# Mutating a minibinder against a DUF1353 domain-containing protein

The target is a DUF1353 domain-containing protein: MSRYTDLHGWWVETDTGFRTIKPIFWEVGRKGSRLWVIVPIGYDFDVSIPVWARWLFDPRDPRYLKAAALHDWLLDDEWERVTAGGIFNRALRADGVGVLRRLAMTLAVVLFRFG

The starting minibinder is: SMAKLIIYQTKQVIEDNPDASEATNRVLRDVLSFAQENEYASNQRLVVDKVIAYLAILIDIEEHQ

In silico complex, binder last:
Amino acid sequence: MSRYTDLHGWWVETDTGFRTIKPIFWEVGRKGSRLWVIVPIGYDFDVSIPVWARWLFDPRDPRYLKAAALHDWLLDDEWERVTAGGIFNRALRADGVGVLRRLAMTLAVVLFRFG
Amino acid sequence: SMAKLIIYQTKQVIEDNPDASEATNRVLRDVLSFAQENEYASNQRLVVDKVIAYLAILIDIEEHQ
Repeated sequence: MSRYTDLHGWWVETDTGFRTIKPIFWEVGRKGSRLWVIVPIGYDFDVSIPVWARWLFDPRDPRYLKAAALHDWLLDDEWERVTAGGIFNRALRADGVGVLRRLAMTLAVVLFRFG
Repeated sequence: SMAKLIIYQTKQVIEDNPDASEATNRVLRDVLSFAQENEYASNQRLVVDKVIAYLAILIDIEEHQ
């Protein structure tokens, strides 16, 4: 579970998306697990939206950016897709995204590569 | 299967949100039941499309009402 709740001040916009300017620390699993994922400074990420999901969320909404960066990082580090999706869901929750919207967004990113 | 992924993710959301309203829990259970009933359906894309469409309607209602 993450303790990083700031929506601004950790990222800058780039030509193709976003880049971290502070690290993201995310504790995986239950609080106290001590298993941390760290997204480093200077990491380029985006909120990739398939055409069918564009009505779901604004990719520039700051509530989604930490979750997107974390998810992109986990996939780049070759984490299993379903596990990365679960972490994405919980990161959205930490930034105030509602239950049904989180489910829909999580399904979109988990299922994106199936078509 | 895509339905299996829906089942897993929906169960995680239910587990993570014990304080969800009765209305929200009903939506989550409906999604779960639908995905379970269609776990082995030949058209998995249709299963996903129907779940997303259902959620979209409910998200729109809850966020604009």

All structures and binding changes here are computed predictions, not measurements.

## Round 1: p.Gln9Ile, p.Asp16Ile and p.Glu63Tyr

In the binder's first helix, Gln9 hydrogen-bonds to the backbone of target Val82, and Asp16 forms a salt bridge with target Arg90. In its third helix, Glu63 pairs with target Arg101.

In this variant, the predicted interaction is weakened, so the starting design remains the baseline. No reliable bound structure emerges. Removing charged partners of the arginines may contribute, but the three effects cannot be separated.

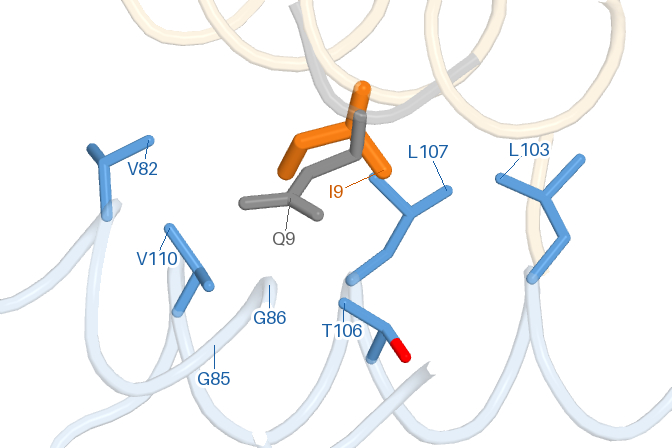
p.Gln9Ile near target Val82, Thr106 and Leu107, with the old side chain gray, the new one orange and target residues blue. Each close-up shows one of several predicted models, with close polar atoms joined by dashes; the text follows the consensus of the predictions, so the two can differ.

## Round 2: p.Val13Met

Binder Val13, in helix 1, rests against target Leu103.

Modelled target engagement improves, and p.Val13Met enters the baseline. Methionine keeps that contact and also reaches target Val99 and Arg102, although binder Leu5 loses target Phe114. A long, flexible side chain probably fills space that valine leaves open.

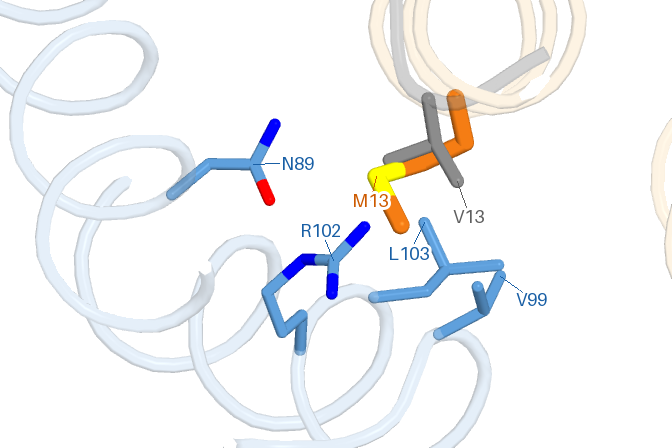
p.Val13Met beside target Val99, Arg102 and Leu103.

## Round 3: p.Leu55Phe and p.Glu63His

In binder helix 3, Leu55 lies against target Leu103 and Ala104, while Glu63 pairs with target Arg101.

The model suggests that affinity ends up far lower, and both mutations are dropped. The binder's placement is uncertain. Phenylalanine may crowd a leucine-sized space, and histidine cannot supply glutamate's negative charge.

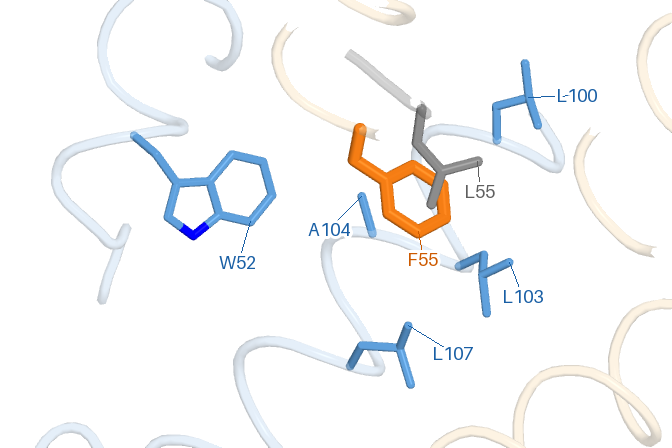
p.Leu55Phe near target Leu103, Ala104 and Leu107.

## Round 4: p.Met13Trp

Binder Met13 sits among target Val99, Arg102 and Leu103.

Predicted binding moves sharply downward, so methionine stays. With no trustworthy complex to inspect, the reason is an inference: a site that suits a flexible chain may not accommodate a rigid double ring.

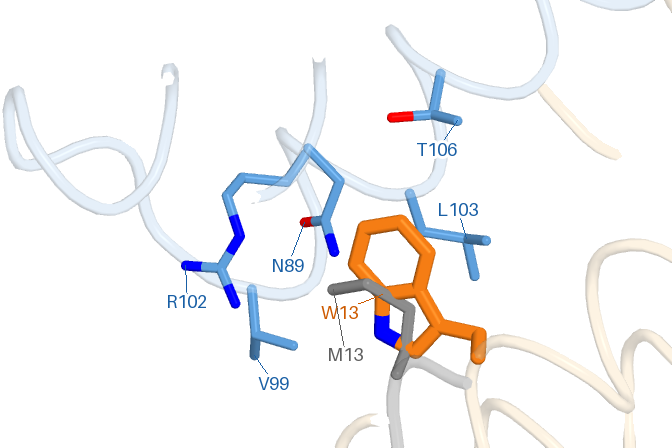
p.Met13Trp among target Val99, Arg102 and Leu103.

## Round 5: p.Ile6Lys, p.Val51Asp and p.Ile59Gln

Binder Ile6, in helix 1, contacts target Leu107, which Val51 in helix 3 only grazes. Farther along that helix, Ile59 meets target Leu100 and Arg101.

With these mutations, the binder is expected to bind much less tightly, and none is kept. The model finds no convincing arrangement. All three put charged or polar groups near target leucines, where shedding water is probably costly.

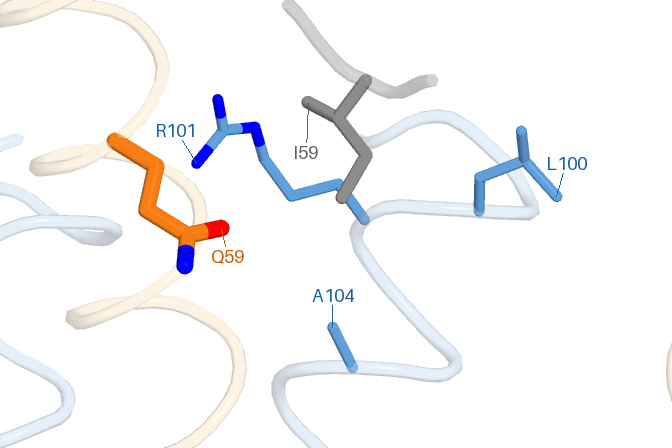
p.Ile59Gln, overlaid on the baseline's pose, near target Leu100, Arg101 and Ala104.

## Round 6: p.Glu63Ala

Here binder Glu63, the salt-bridge partner of target Arg101, changes alone.

The computed interaction is greatly weakened, so glutamate remains. Alanine makes no stable target contact, and a new one between binder Ile59 and target Phe57 does not compensate. This single mutation suggests that the charge pair matters, and that its loss may also have hurt in rounds 1 and 3.

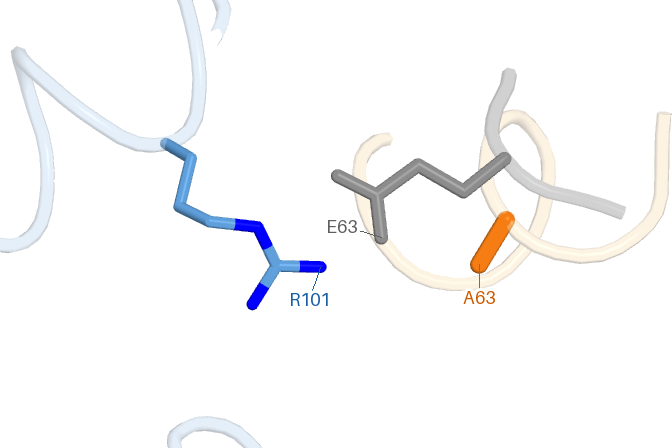
p.Glu63Ala opposite target Arg101.

## Round 7: p.Leu28Val and p.Glu62Asp

Binder Leu28, in helix 2, leans on target Val99, while Glu62, in helix 3, brushes target Leu100.

Predicted engagement is reduced, and the baseline stands. Asp62 now sits against target Leu100, but Val28 only skims target Val99 and Leu100. Valine may be too short, although the aspartate could share the blame.

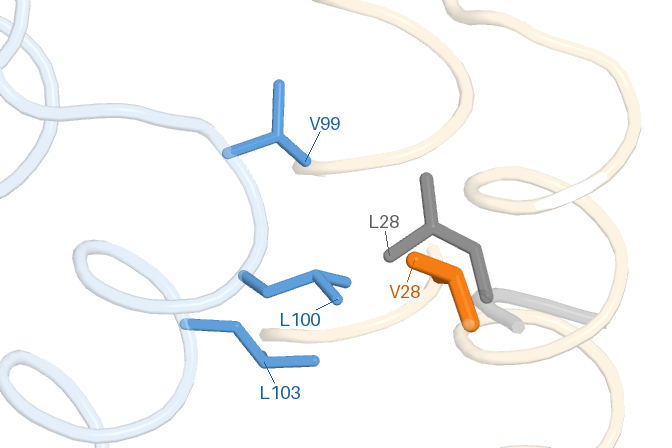
p.Leu28Val near target Val99 and Leu100.

## Round 8: p.Ile52Leu and p.Asp60Phe

In binder helix 3, Ile52 touches target Trp52 and Ala104, whereas Asp60 has no consistent partner.

The model puts affinity far higher than before, and both mutations join the baseline. Leu52 contacts target Ala104 and Leu107, and Phe60 meets Trp55 in a target loop. Binder Ala56 loses that tryptophan, while Ile59 gains target Leu56. Nonpolar cover for the loop, a better-fitting leucine, or both could explain the gain.

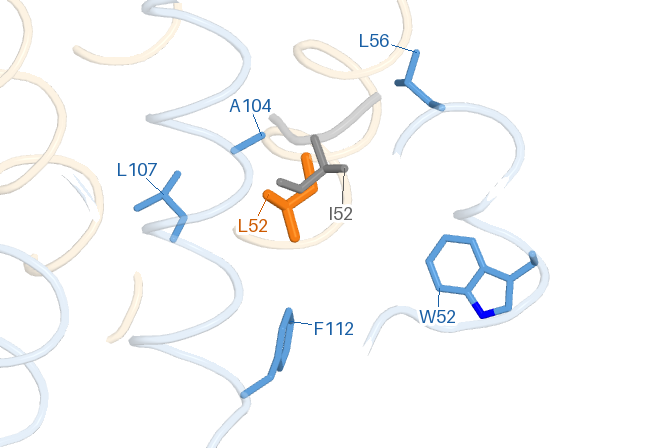
p.Ile52Leu near target Trp52, Ala104 and Leu107.

## Round 9: p.Asp16Glu and p.Phe60Leu

In this baseline, binder Asp16 only just reaches target Arg93, and Phe60 rests on target Trp55.

Per the model, binding moves downward, so neither mutation is retained. Yet Glu16 forms a salt bridge with target Arg90 and a backbone hydrogen bond to target Arg93, while Leu60 touches target Trp55 and Leu56. These added contacts do not explain the decline.

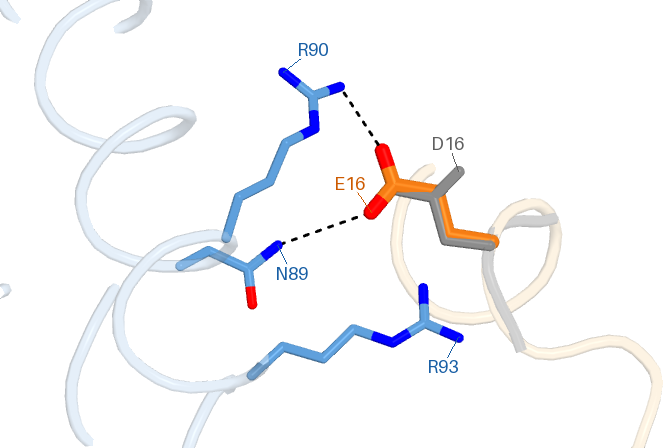
p.Asp16Glu beside target Asn89, Arg90 and Arg93.

## Round 10: p.Leu5Ile, p.Ala56Tyr and p.Glu63Arg

Binder Leu5, in helix 1, contacts target Val110 and Leu111. In helix 3, Ala56 grazes target Leu56 and Glu63 pairs with target Arg101.

This variant is expected to bind far less tightly and is set aside. Ile5 keeps the same partners, and Tyr56 reaches target Trp52, Leu56 and Phe57. Arg63 hydrogen-bonds to the backbone of target Trp55 but brings positive charge close to target Arg101. Repulsion in place of attraction is a plausible cause, though not an isolated one.

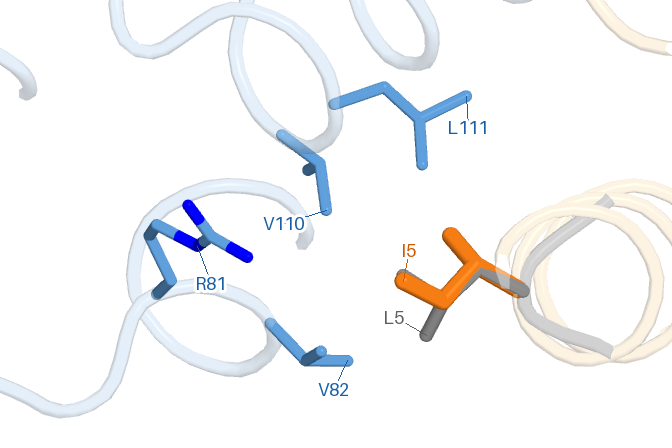
p.Leu5Ile near target Val82, Val110 and Leu111.

## Round 11: p.Gln9Phe

Binder Gln9 now lies against target Leu107.

In the p.Gln9Phe variant, the predicted interaction is roughly preserved, and the baseline keeps glutamine. The ring spreads over target Val82, Gly85, Thr106, Leu107 and Val110. There appears to be room for it, but wider contact alone brings no clear benefit.

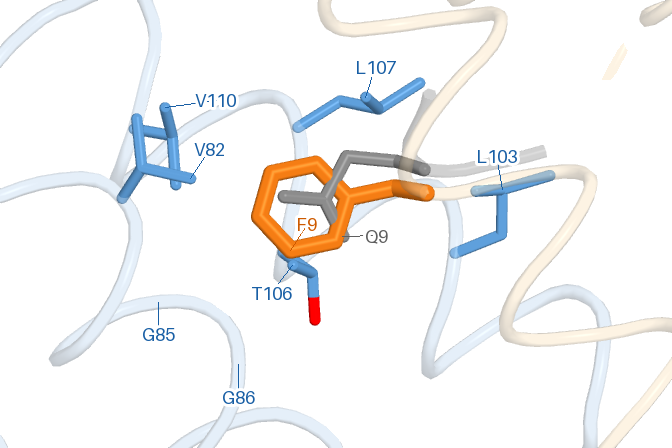
p.Gln9Phe among target Val82, Gly85, Thr106 and Leu107.

## Round 12: p.Leu5Ile, p.Gln9Phe and p.Leu58Ala

Binder Leu5 touches target Val110 and Leu111, Gln9 touches target Leu107, and Leu58, in helix 3, scarcely reaches target Leu100.

Computed engagement improves, and all three mutations are carried forward. Ile5 and Ala58 keep their predecessors' partners, while Phe9 covers the patch from round 11 plus target Gly86. Binder Met13 gains target Asn89 and Leu28 gains target Leu100, although Leu52 loses target Leu107. Since p.Gln9Phe alone changes little, the combination may allow a subtle repacking.

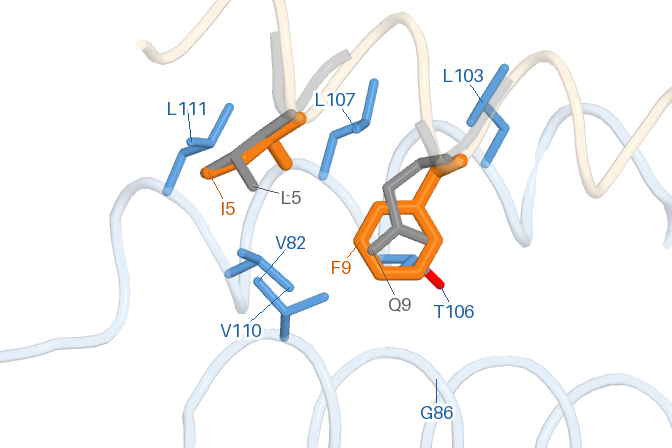
p.Gln9Phe and p.Leu5Ile near target Val82, Gly86, Val110 and Leu111.

## Round 13: p.Asp16Ser

Binder Asp16 hydrogen-bonds through its backbone to target Arg93.

The model leaves affinity about where it was, and aspartate stays. Serine keeps the bond, although binder Thr24 and Leu28 lose contact with target Val99. A bond made by the backbone probably depends little on the side chain.

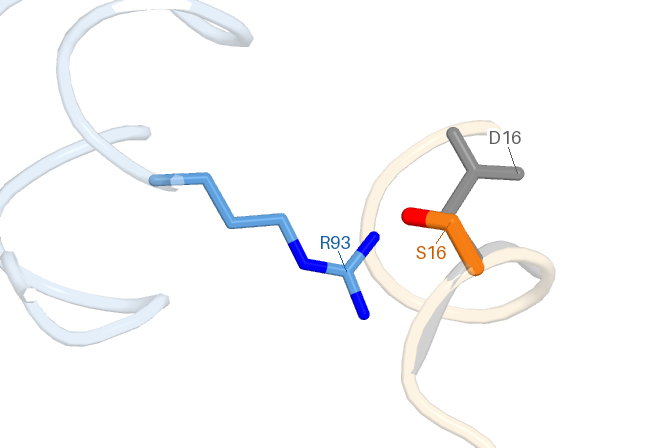
p.Asp16Ser beside target Arg93.

## Round 14: p.Met13Trp and p.Thr24Tyr

Binder Met13 nestles among target Asn89, Val99, Arg102 and Leu103. Thr24, in helix 2, contacts target Val99 and Leu100.

Modelled binding falls steeply, leaving the baseline unchanged. Trp13 adds target Thr106 and a hydrogen bond to the backbone of target Val99. However, binder Tyr24 and Leu28 lose that valine, and Asn17, in a binder loop, loses its hydrogen bond to target Arg102. Bulk may displace neighbors, consistent with round 4, though either ring could contribute.

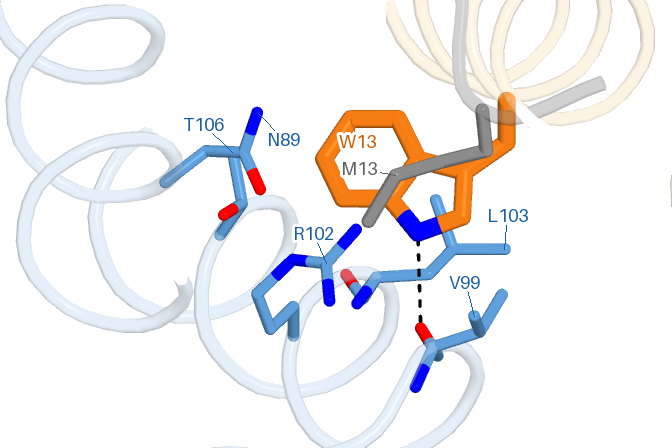
p.Met13Trp near target Asn89, Val99, Arg102 and Thr106.

## Round 15: p.Ile5Val and p.Val27Tyr

Binder Ile5 meets target Val110 and Leu111, and Val27, in helix 2, meets target Leu100.

The variant is expected to bind about as tightly as the baseline and is not adopted. Both new residues keep the same partners, suggesting some freedom in size at these positions.

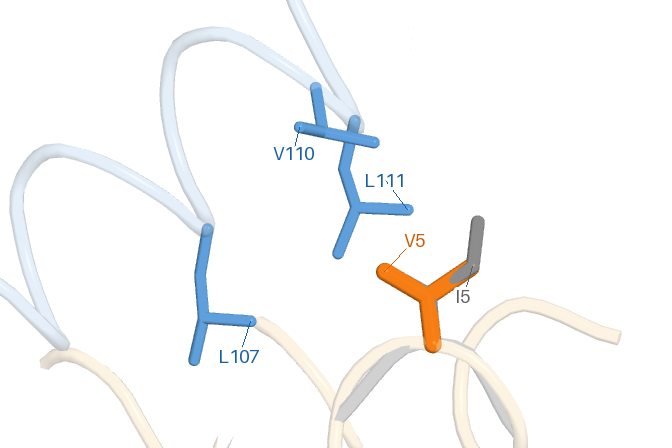
p.Ile5Val near target Leu107, Val110 and Leu111.

## Round 16: p.Ile5Thr

Binder Ile5, against target Val110 and Leu111, becomes a smaller residue bearing a hydroxyl group.

The predicted interaction is essentially preserved, and isoleucine stays. Threonine touches both target residues, perhaps because its methyl group supplies enough nonpolar surface.

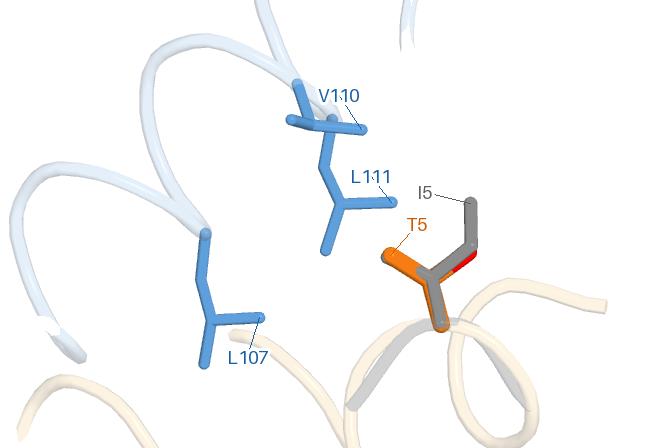
p.Ile5Thr near target Leu107, Val110 and Leu111.

## What this target wants from a binder

The best design comes from round 12 and is predicted to bind far better than the start. It carries p.Leu5Ile, p.Gln9Phe, p.Val13Met, p.Ile52Leu, p.Leu58Ala and p.Asp60Phe.

Its sequence is: SMAKIIIYFTKQMIEDNPDASEATNRVLRDVLSFAQENEYASNQRLVVDKVLAYLAIAIFIEEHQ

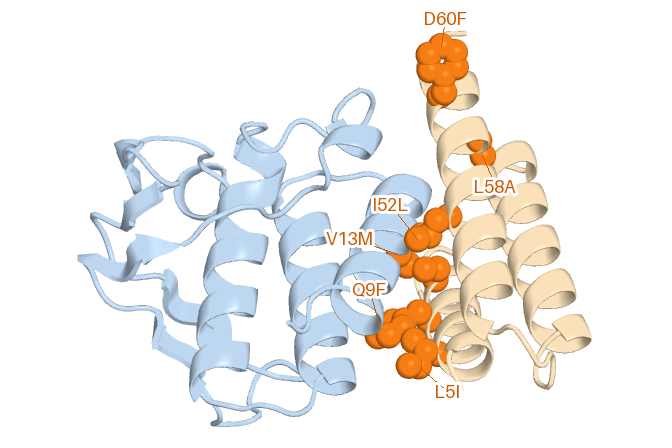
The final complex, with the target pale blue, the binder pale orange and side chains that differ from the start as orange spheres.

The predictions favor nonpolar cover for the target's helical surface from Val99 to Phe112, supplied by binder Ile6, Phe9, Met13, Leu28, Leu52, Leu55 and Ile59. At position 13, flexible methionine fares better than valine or tryptophan. The largest predicted step pairs Leu52 with an aromatic Phe60 against target Trp55. Among polar contacts, the model favors glutamate at binder position 63, opposite target Arg101.

Binder position 5 tolerates isoleucine, valine or threonine, and position 16 accepts serine. The predictions argue against removing or reversing the charge at 63 and against tryptophan at 13. Less certainly, because these mutations come in combinations, they disfavor a ring at 55, a shorter chain at 28, and polar groups at 6, 51 and 59.